Q: The target is a DUF2958 domain-containing protein from Bacteroidota.

Target sequence: MKLYTQAQYEQLIKNGQNRGKDHYPVIKLFMPGTGCTWLITELDPEEPDLAFGLCDLGMGFPELGYVSLDEISSVKTRWGLGVERDLHFEAKYPISVYASAARSRDCITEDDTILSRFLKKKPPGCTPS

Starting minibinder: NLLIKFLRKILRQGNWVEVQIKAIRIILKVQEGASPEELRKELKDFGLSDEEIDAIIKEVYSQ

A: Nothing here comes from an assay; every structure and every effect on binding is a model's prediction.

Q: If I introduce L28F into the binder, does binding go down?

A: Yes, it is predicted to drop. Leu28, in the binder's second helix, rests against Thr77 in a target loop. With phenylalanine there, no reliable bound arrangement emerges. The rigid ring may be too bulky for the spot. The starting design remains the current lead.

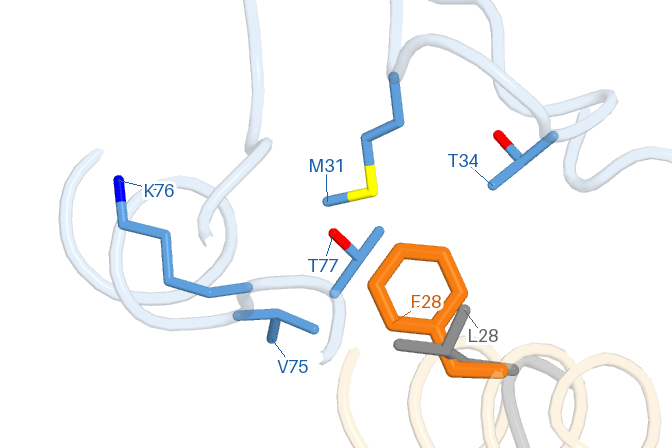
L28F near target Met31, Val75 and Thr77, with the old side chain gray, the new one orange and target residues blue. The close-ups each come from a single predicted structure, whose polar contacts are dashed; the text counts only contacts that most of the models share.

Q: What's the likely effect of V17A?

A: Likely a gain in binding. Binder position 17, early in the second helix, lies against Tyr66 on a target strand, and alanine keeps that contact. Elsewhere, binder Arg12 gains a salt bridge to target Glu63. A small shift in how the binder sits could be responsible, though the local contacts give no clear reason. This becomes the current lead.

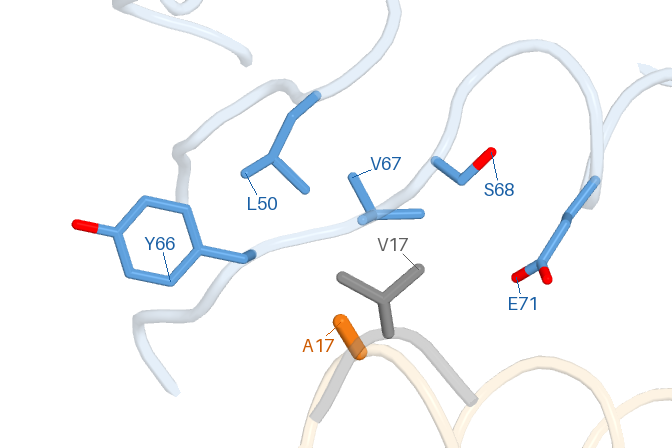
V17A beside target Leu50, Tyr66 and Val67.

Q: Is L11Q+E32P likely to strengthen binding?

A: No, it probably weakens it greatly, and the complex can't be modelled with any certainty. Leu11, in the binder's first helix, sits against target Phe61, while binder Glu32 touches target Thr77 and Arg78 and hydrogen-bonds to the Arg78 backbone. Glutamine brings a polar group to a greasy contact, and proline can disrupt the second helix. Either could contribute, and neither is kept.

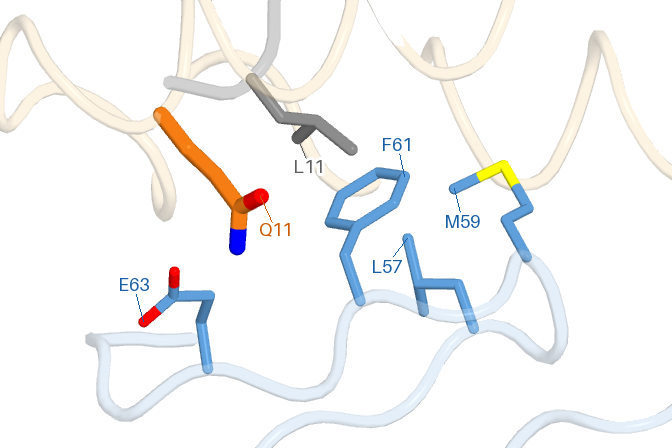
L11Q among target Leu57, Met59, Phe61 and Glu63.

Q: What consequence does I21P have for binding to the target?

A: Predicted binding becomes stronger. The binder's Ile21 touches Glu71 and Val75 on the target; proline keeps only Glu71, and binder Trp16 loses target Tyr66. In exchange, binder Ala17 forms a backbone-to-backbone hydrogen bond with Tyr66 and touches target Val67, and binder Ile24 reaches target Cys36. Proline is compact and often tolerated near the start of a helix, so it may let this end settle closer to the target strand. The current lead now carries V17A+I21P.

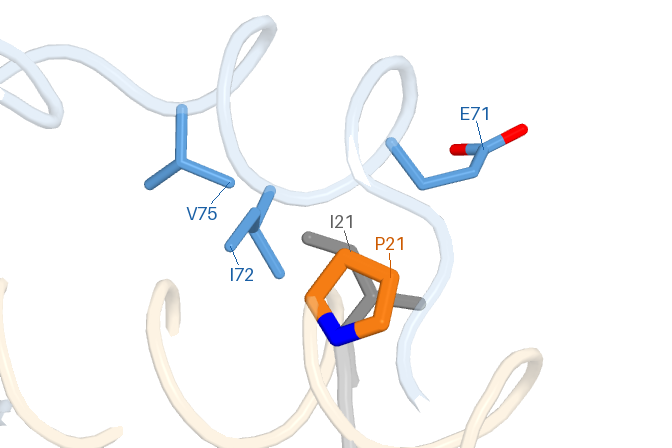
I21P facing target Glu71, Ile72 and Val75.

Q: Is L11M+R12K a neutral change as far as binding goes?

A: Yes, it is predicted to be about neutral. In the first helix, Leu11 only grazes target Leu57 and Met59, whereas methionine nestles against Leu57 and Phe61. Lysine at binder position 12 preserves arginine's salt bridge to target Glu63 but gives up its contact with Phe61. Both edits conserve the side chain's character, which may be why little changes. The current lead stays.

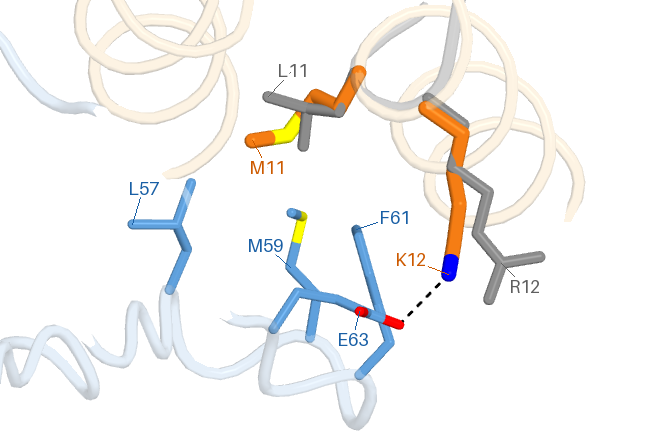
L11M+R12K with target Leu57, Met59, Phe61 and Glu63.

Q: How would you describe the impact of R8V on binding?

A: Negligible, most likely. The binder's Arg8 leans on Phe61 in a target loop, and valine touches both Phe61 and Met59. Binder Ile24 also picks up target Val75, but the Arg12 salt bridge to target Glu63 disappears, so gains and losses may cancel. Position 8 seems not to need a charge. The edit isn't taken up here.

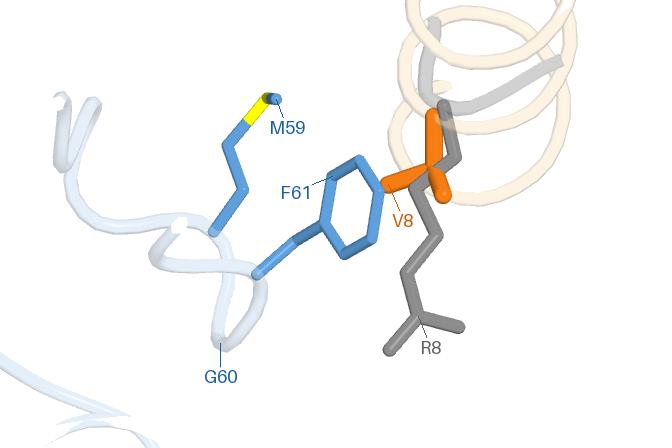
R8V next to target Met59, Gly60 and Phe61.

Q: If I introduce L11Q on its own, does binding go down?

A: Yes, the prediction is a drop. Glutamine trades leucine's light contact with target Leu57 and Met59 for Phe61 and Glu63. Binder Trp16 meanwhile loses target Cys55 and Glu63, although binder Ile24 gains Val75. Since methionine is tolerated at position 11, the trouble is probably the polar amide in a largely nonpolar patch. The current lead is unchanged.

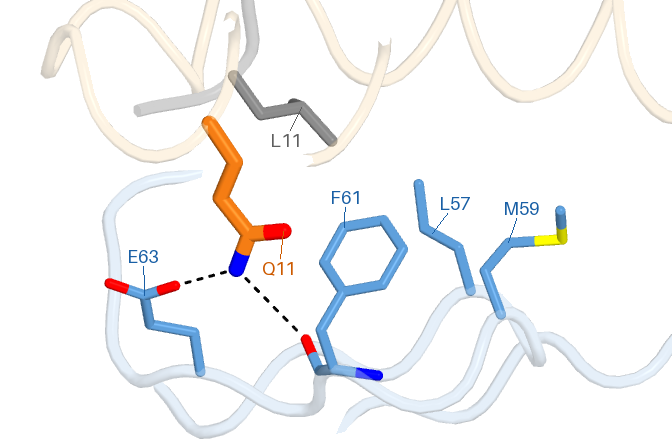
L11Q alongside target Leu57, Met59, Phe61 and Glu63.

Q: What's the likely effect of P21M+R25Q+Q31F?

A: Likely a large loss in binding, with no dependable placement of the binder. All three lie in its second helix. Pro21 touches target Glu71, Arg25 hydrogen-bonds to target Ser74 and lies on Val75, and Gln31 brushes target Gly33 and Thr34. The edits remove the proline, shorten a hydrogen-bonding side chain and set a large ring beside a loop. The blame can't be divided, and all are discarded.

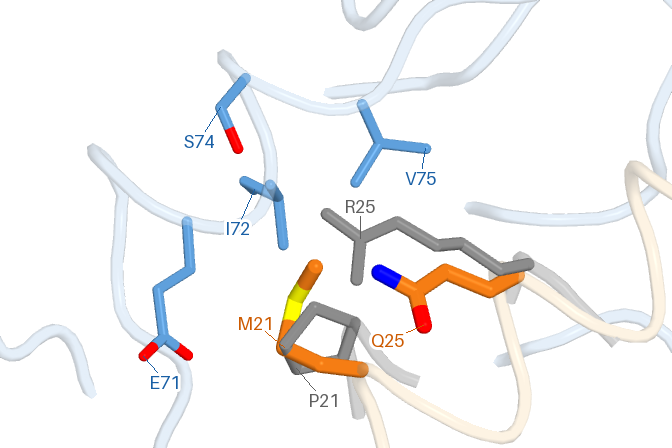
P21M+R25Q opposite target Glu71, Ile72, Ser74 and Val75.

Q: Is R8V+W16M likely to strengthen binding?

A: Yes, likely. Val8 again adds target Met59, with the same loss of the Arg12 salt bridge. At the start of the binder's second helix, methionine keeps tryptophan's contacts with target Cys55 and Glu63 and adds Gly65. R8V alone is neutral on this same lead, which points to W16M as the source of the gain, at least alongside Val8. A slim, flexible side chain may lie along the strand better than a broad ring. Both edits join the current lead.

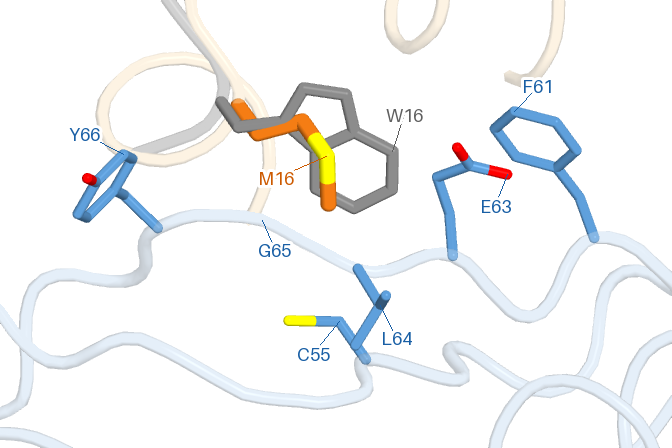
W16M against target Cys55, Glu63, Gly65 and Tyr66.

Q: What consequence does L11M alone have for binding?

A: Essentially none; predicted binding is unchanged. Leu11 now contacts target Leu57, Met59 and Phe61. Methionine keeps Leu57 and Phe61, and binder Met16 gains target Leu64. The two nonpolar side chains appear interchangeable here, and the current lead keeps leucine.

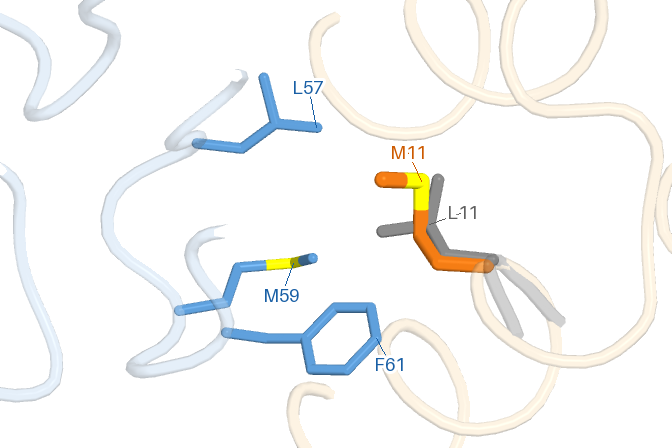
L11M near target Leu57, Met59 and Phe61.

Q: Is A17V, which restores the original residue, a neutral change?

A: Yes, neutral in the prediction. Valine still touches target Tyr66 but loses the backbone hydrogen bond to it and the contact with Val67. Farther along the helix, binder Leu28 gains target Met31 and Thr34, which may compensate. Alanine's earlier advantage seems to depend on the rest of the binder. Ala17 stays for now.

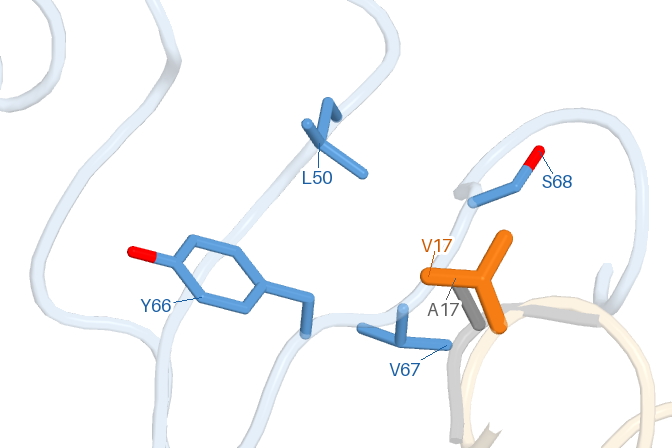
A17V by target Leu50, Tyr66, Val67 and Ser68.

Q: How would you describe the impact of V19L+I27L?

A: Positive, most likely. Both are in the binder's second helix. Position 19 has no lasting contact with the target before or after, and position 27 rests on target Met59 either way. Binder Leu11 even loses target Phe61, so the contacts don't explain the gain. Leucine favors helices more than valine or isoleucine does, which might steady the binder. The pair enters the current lead, with neither edit singled out.

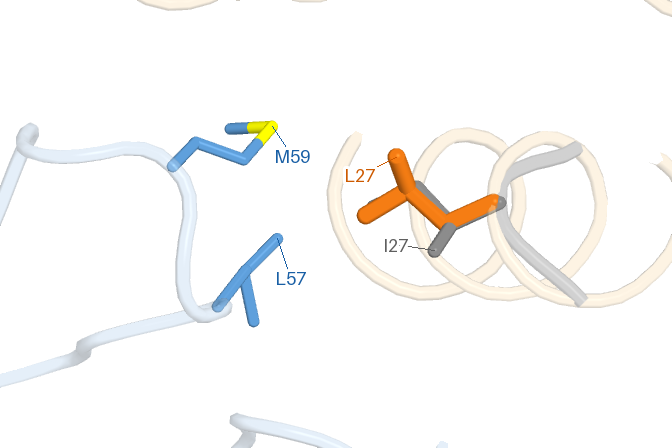
I27L beside target Leu57 and Met59.

Q: If I introduce L27F, does binding go down?

A: No, it is expected to hold steady. The ring lies on target Met59 as leucine does, while binder Ile24 loses target Ile72. There seems to be room for a larger nonpolar residue at position 27, but no reward for it. Leucine is retained.

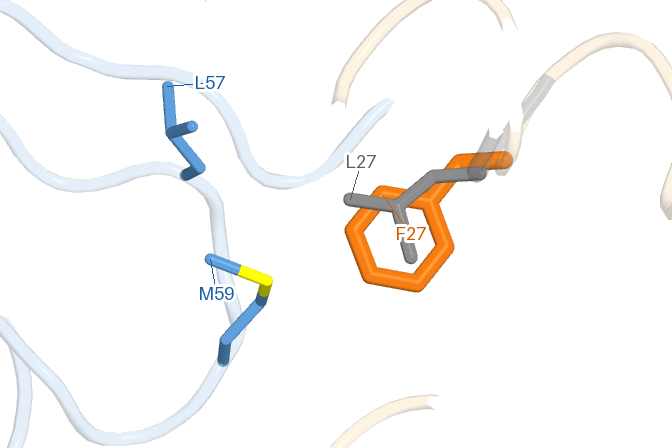
L27F with target Leu57 and Met59.

Q: What's the likely effect of M16D?

A: Likely a large loss in binding. The binder's Met16 covers target Cys55, Glu63 and Gly65, whereas aspartate holds no stable contact. The backbone hydrogen bond from binder Ala17 to target Tyr66 goes too, as does the contact between binder Ile24 and target Ile72. Aspartate is probably too short and polar to cover this surface, and Glu63 may repel it. The current lead keeps Met16.

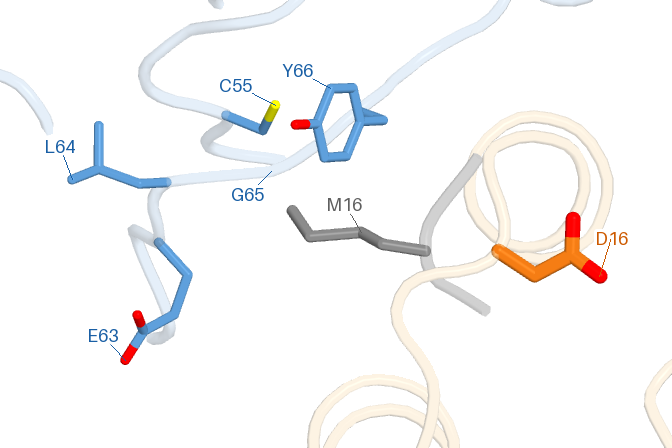
M16D facing target Cys55, Glu63, Leu64 and Gly65.

Q: Is L11M+A17V+Q20V likely to strengthen binding?

A: Yes, likely. Met11 sits against target Leu57 and Phe61, which leucine only skims in this lead. Val17 touches target Leu50 and Tyr66, giving up the backbone hydrogen bond and Val67. In the second helix, Gln20 hydrogen-bonds to target Trp38 and the Tyr66 backbone; valine forfeits both bonds but keeps the contacts with target Cys55, Leu57 and Val67.

Those nonpolar neighbors may suit valine better than a buried amide. The other two edits are each neutral on an earlier lead, which hints at Q20V, but no design isolates it. All three go into the current lead.

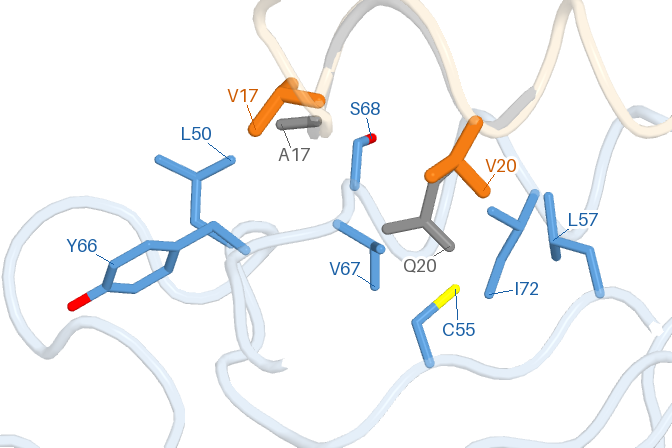
Q20V+A17V over target Leu50, Cys55, Leu57, Tyr66 and Val67.

Q: What consequence does M11D have for binding?

A: Predicted binding becomes much weaker, and no credible complex forms in the model. The binder's Met11 lies on target Leu57 and Phe61, where a charged group would be costly to bury. That fits the pattern at this position: leucine and methionine are comparable, glutamine is poorer and aspartate is far poorer. Met11 stays.

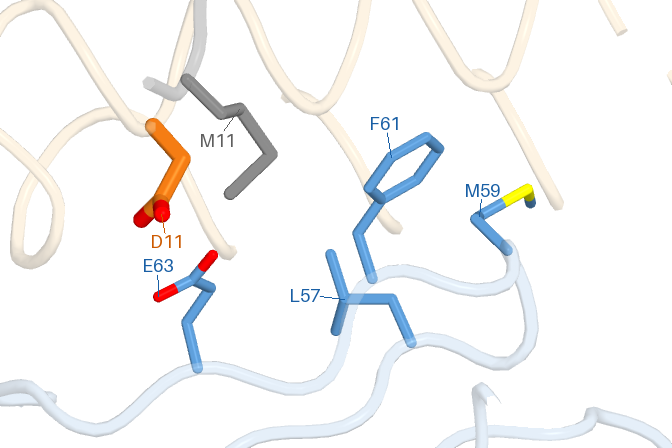
M11D amid target Leu57, Met59, Phe61 and Glu63.

Q: Is L7F a neutral change?

A: No, it's predicted to be detrimental. Leucine and phenylalanine both touch target Met59 from the first helix, but with the ring present, binder Val8 loses Met59 and binder Met16 loses target Glu63. The extra bulk may nudge neighboring residues off the target. The current lead keeps Leu7.

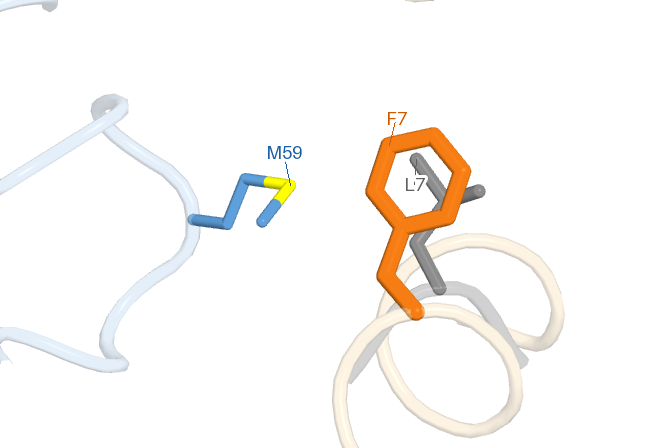
L7F against target Met59.

Q: How would you describe the impact of P21F?

A: Negative, most likely. Phenylalanine touches only target Glu71, as proline does, and binder Met16 loses target Glu63. The ring finds no new nonpolar partner. With isoleucine also poorer, position 21 seems to prefer proline's compactness or its backbone constraint. Pro21 remains.

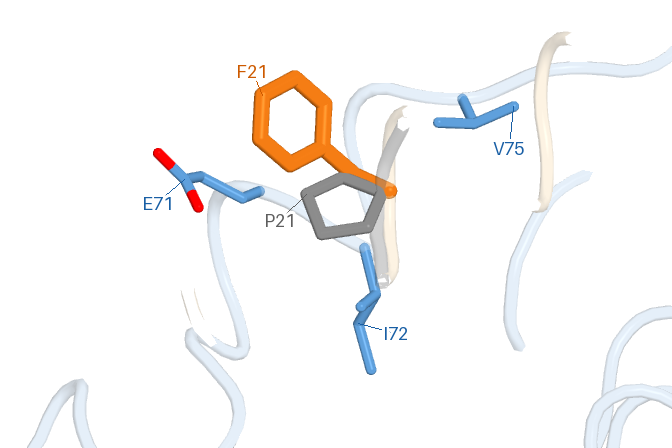
P21F near target Glu71, Ile72 and Val75.

Q: If I introduce I24F, does binding go down?

A: Yes, it drops in the prediction. Ile24, midway along the binder's second helix, fills a pocket of target Met31, Cys36, Trp38, Leu57, Ile72 and Val75. Phenylalanine loses Leu57 and reaches Val83 instead, while binder Met11 gains target Met59. The chemistry is still nonpolar, so shape is the probable issue, with the flat ring fitting less well than a branched chain. The edit is dropped.

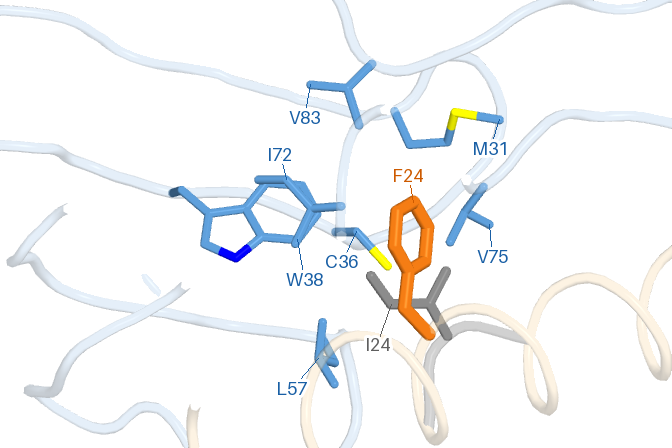
I24F among target Met31, Cys36, Trp38, Leu57, Ile72, Val75 and Val83.

Q: Which design comes out best overall?

A: The current lead, which differs from the start by R8V+L11M+W16M+V19L+Q20V+I21P+I27L, with position 17 back at valine. It is predicted to bind far better than the starting design, and its interface is modelled with confidence.

Final sequence: NLLIKFLVKIMRQGNMVELVPKAIRILLKVQEGASPEELRKELKDFGLSDEEIDAIIKEVYSQ

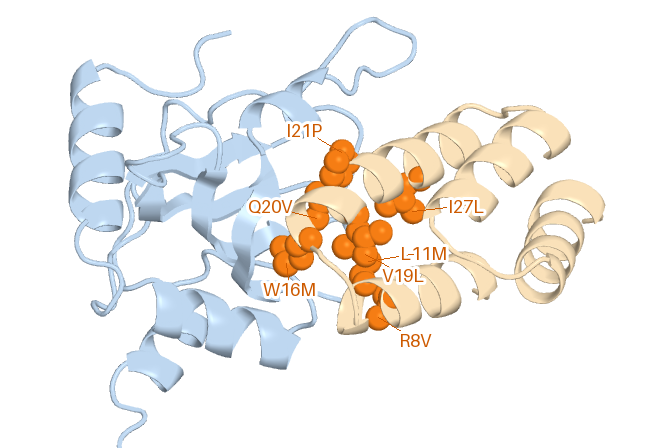
The whole final complex, with the target pale blue, the binder pale orange and side chains that differ from the start as orange spheres.

Q: So what does this target want from a binder?

A: The predictions favor two helices presenting mostly nonpolar side chains of moderate size. From the first, binder Ile4, Leu7, Val8, Met11 and Arg12 cover the target's Leu57, Met59 and Phe61 loop, with leucine or methionine suiting position 11.

On the second, they favor flexible Met16 along the target strand from Glu63 to Gly65, alanine or valine at 17 against Tyr66, and Pro21 beside Glu71. Val20, over target Cys55, Leu57 and Val67, belongs to the best combination, as do Leu19 and Leu27. Ile24 fills the central pocket. At the far end, binder Leu28 meets target Thr77, and binder Gln31 and Glu32 hydrogen-bond to the backbone of target Gly33 and Arg78.

The predictions disfavor polar or acidic residues at binder position 11, aspartate at 16, and phenylalanine at 7, 21, 24 or 28, although 27 tolerates it. A close nonpolar fit appears to matter more than added bulk or keeping every polar bond.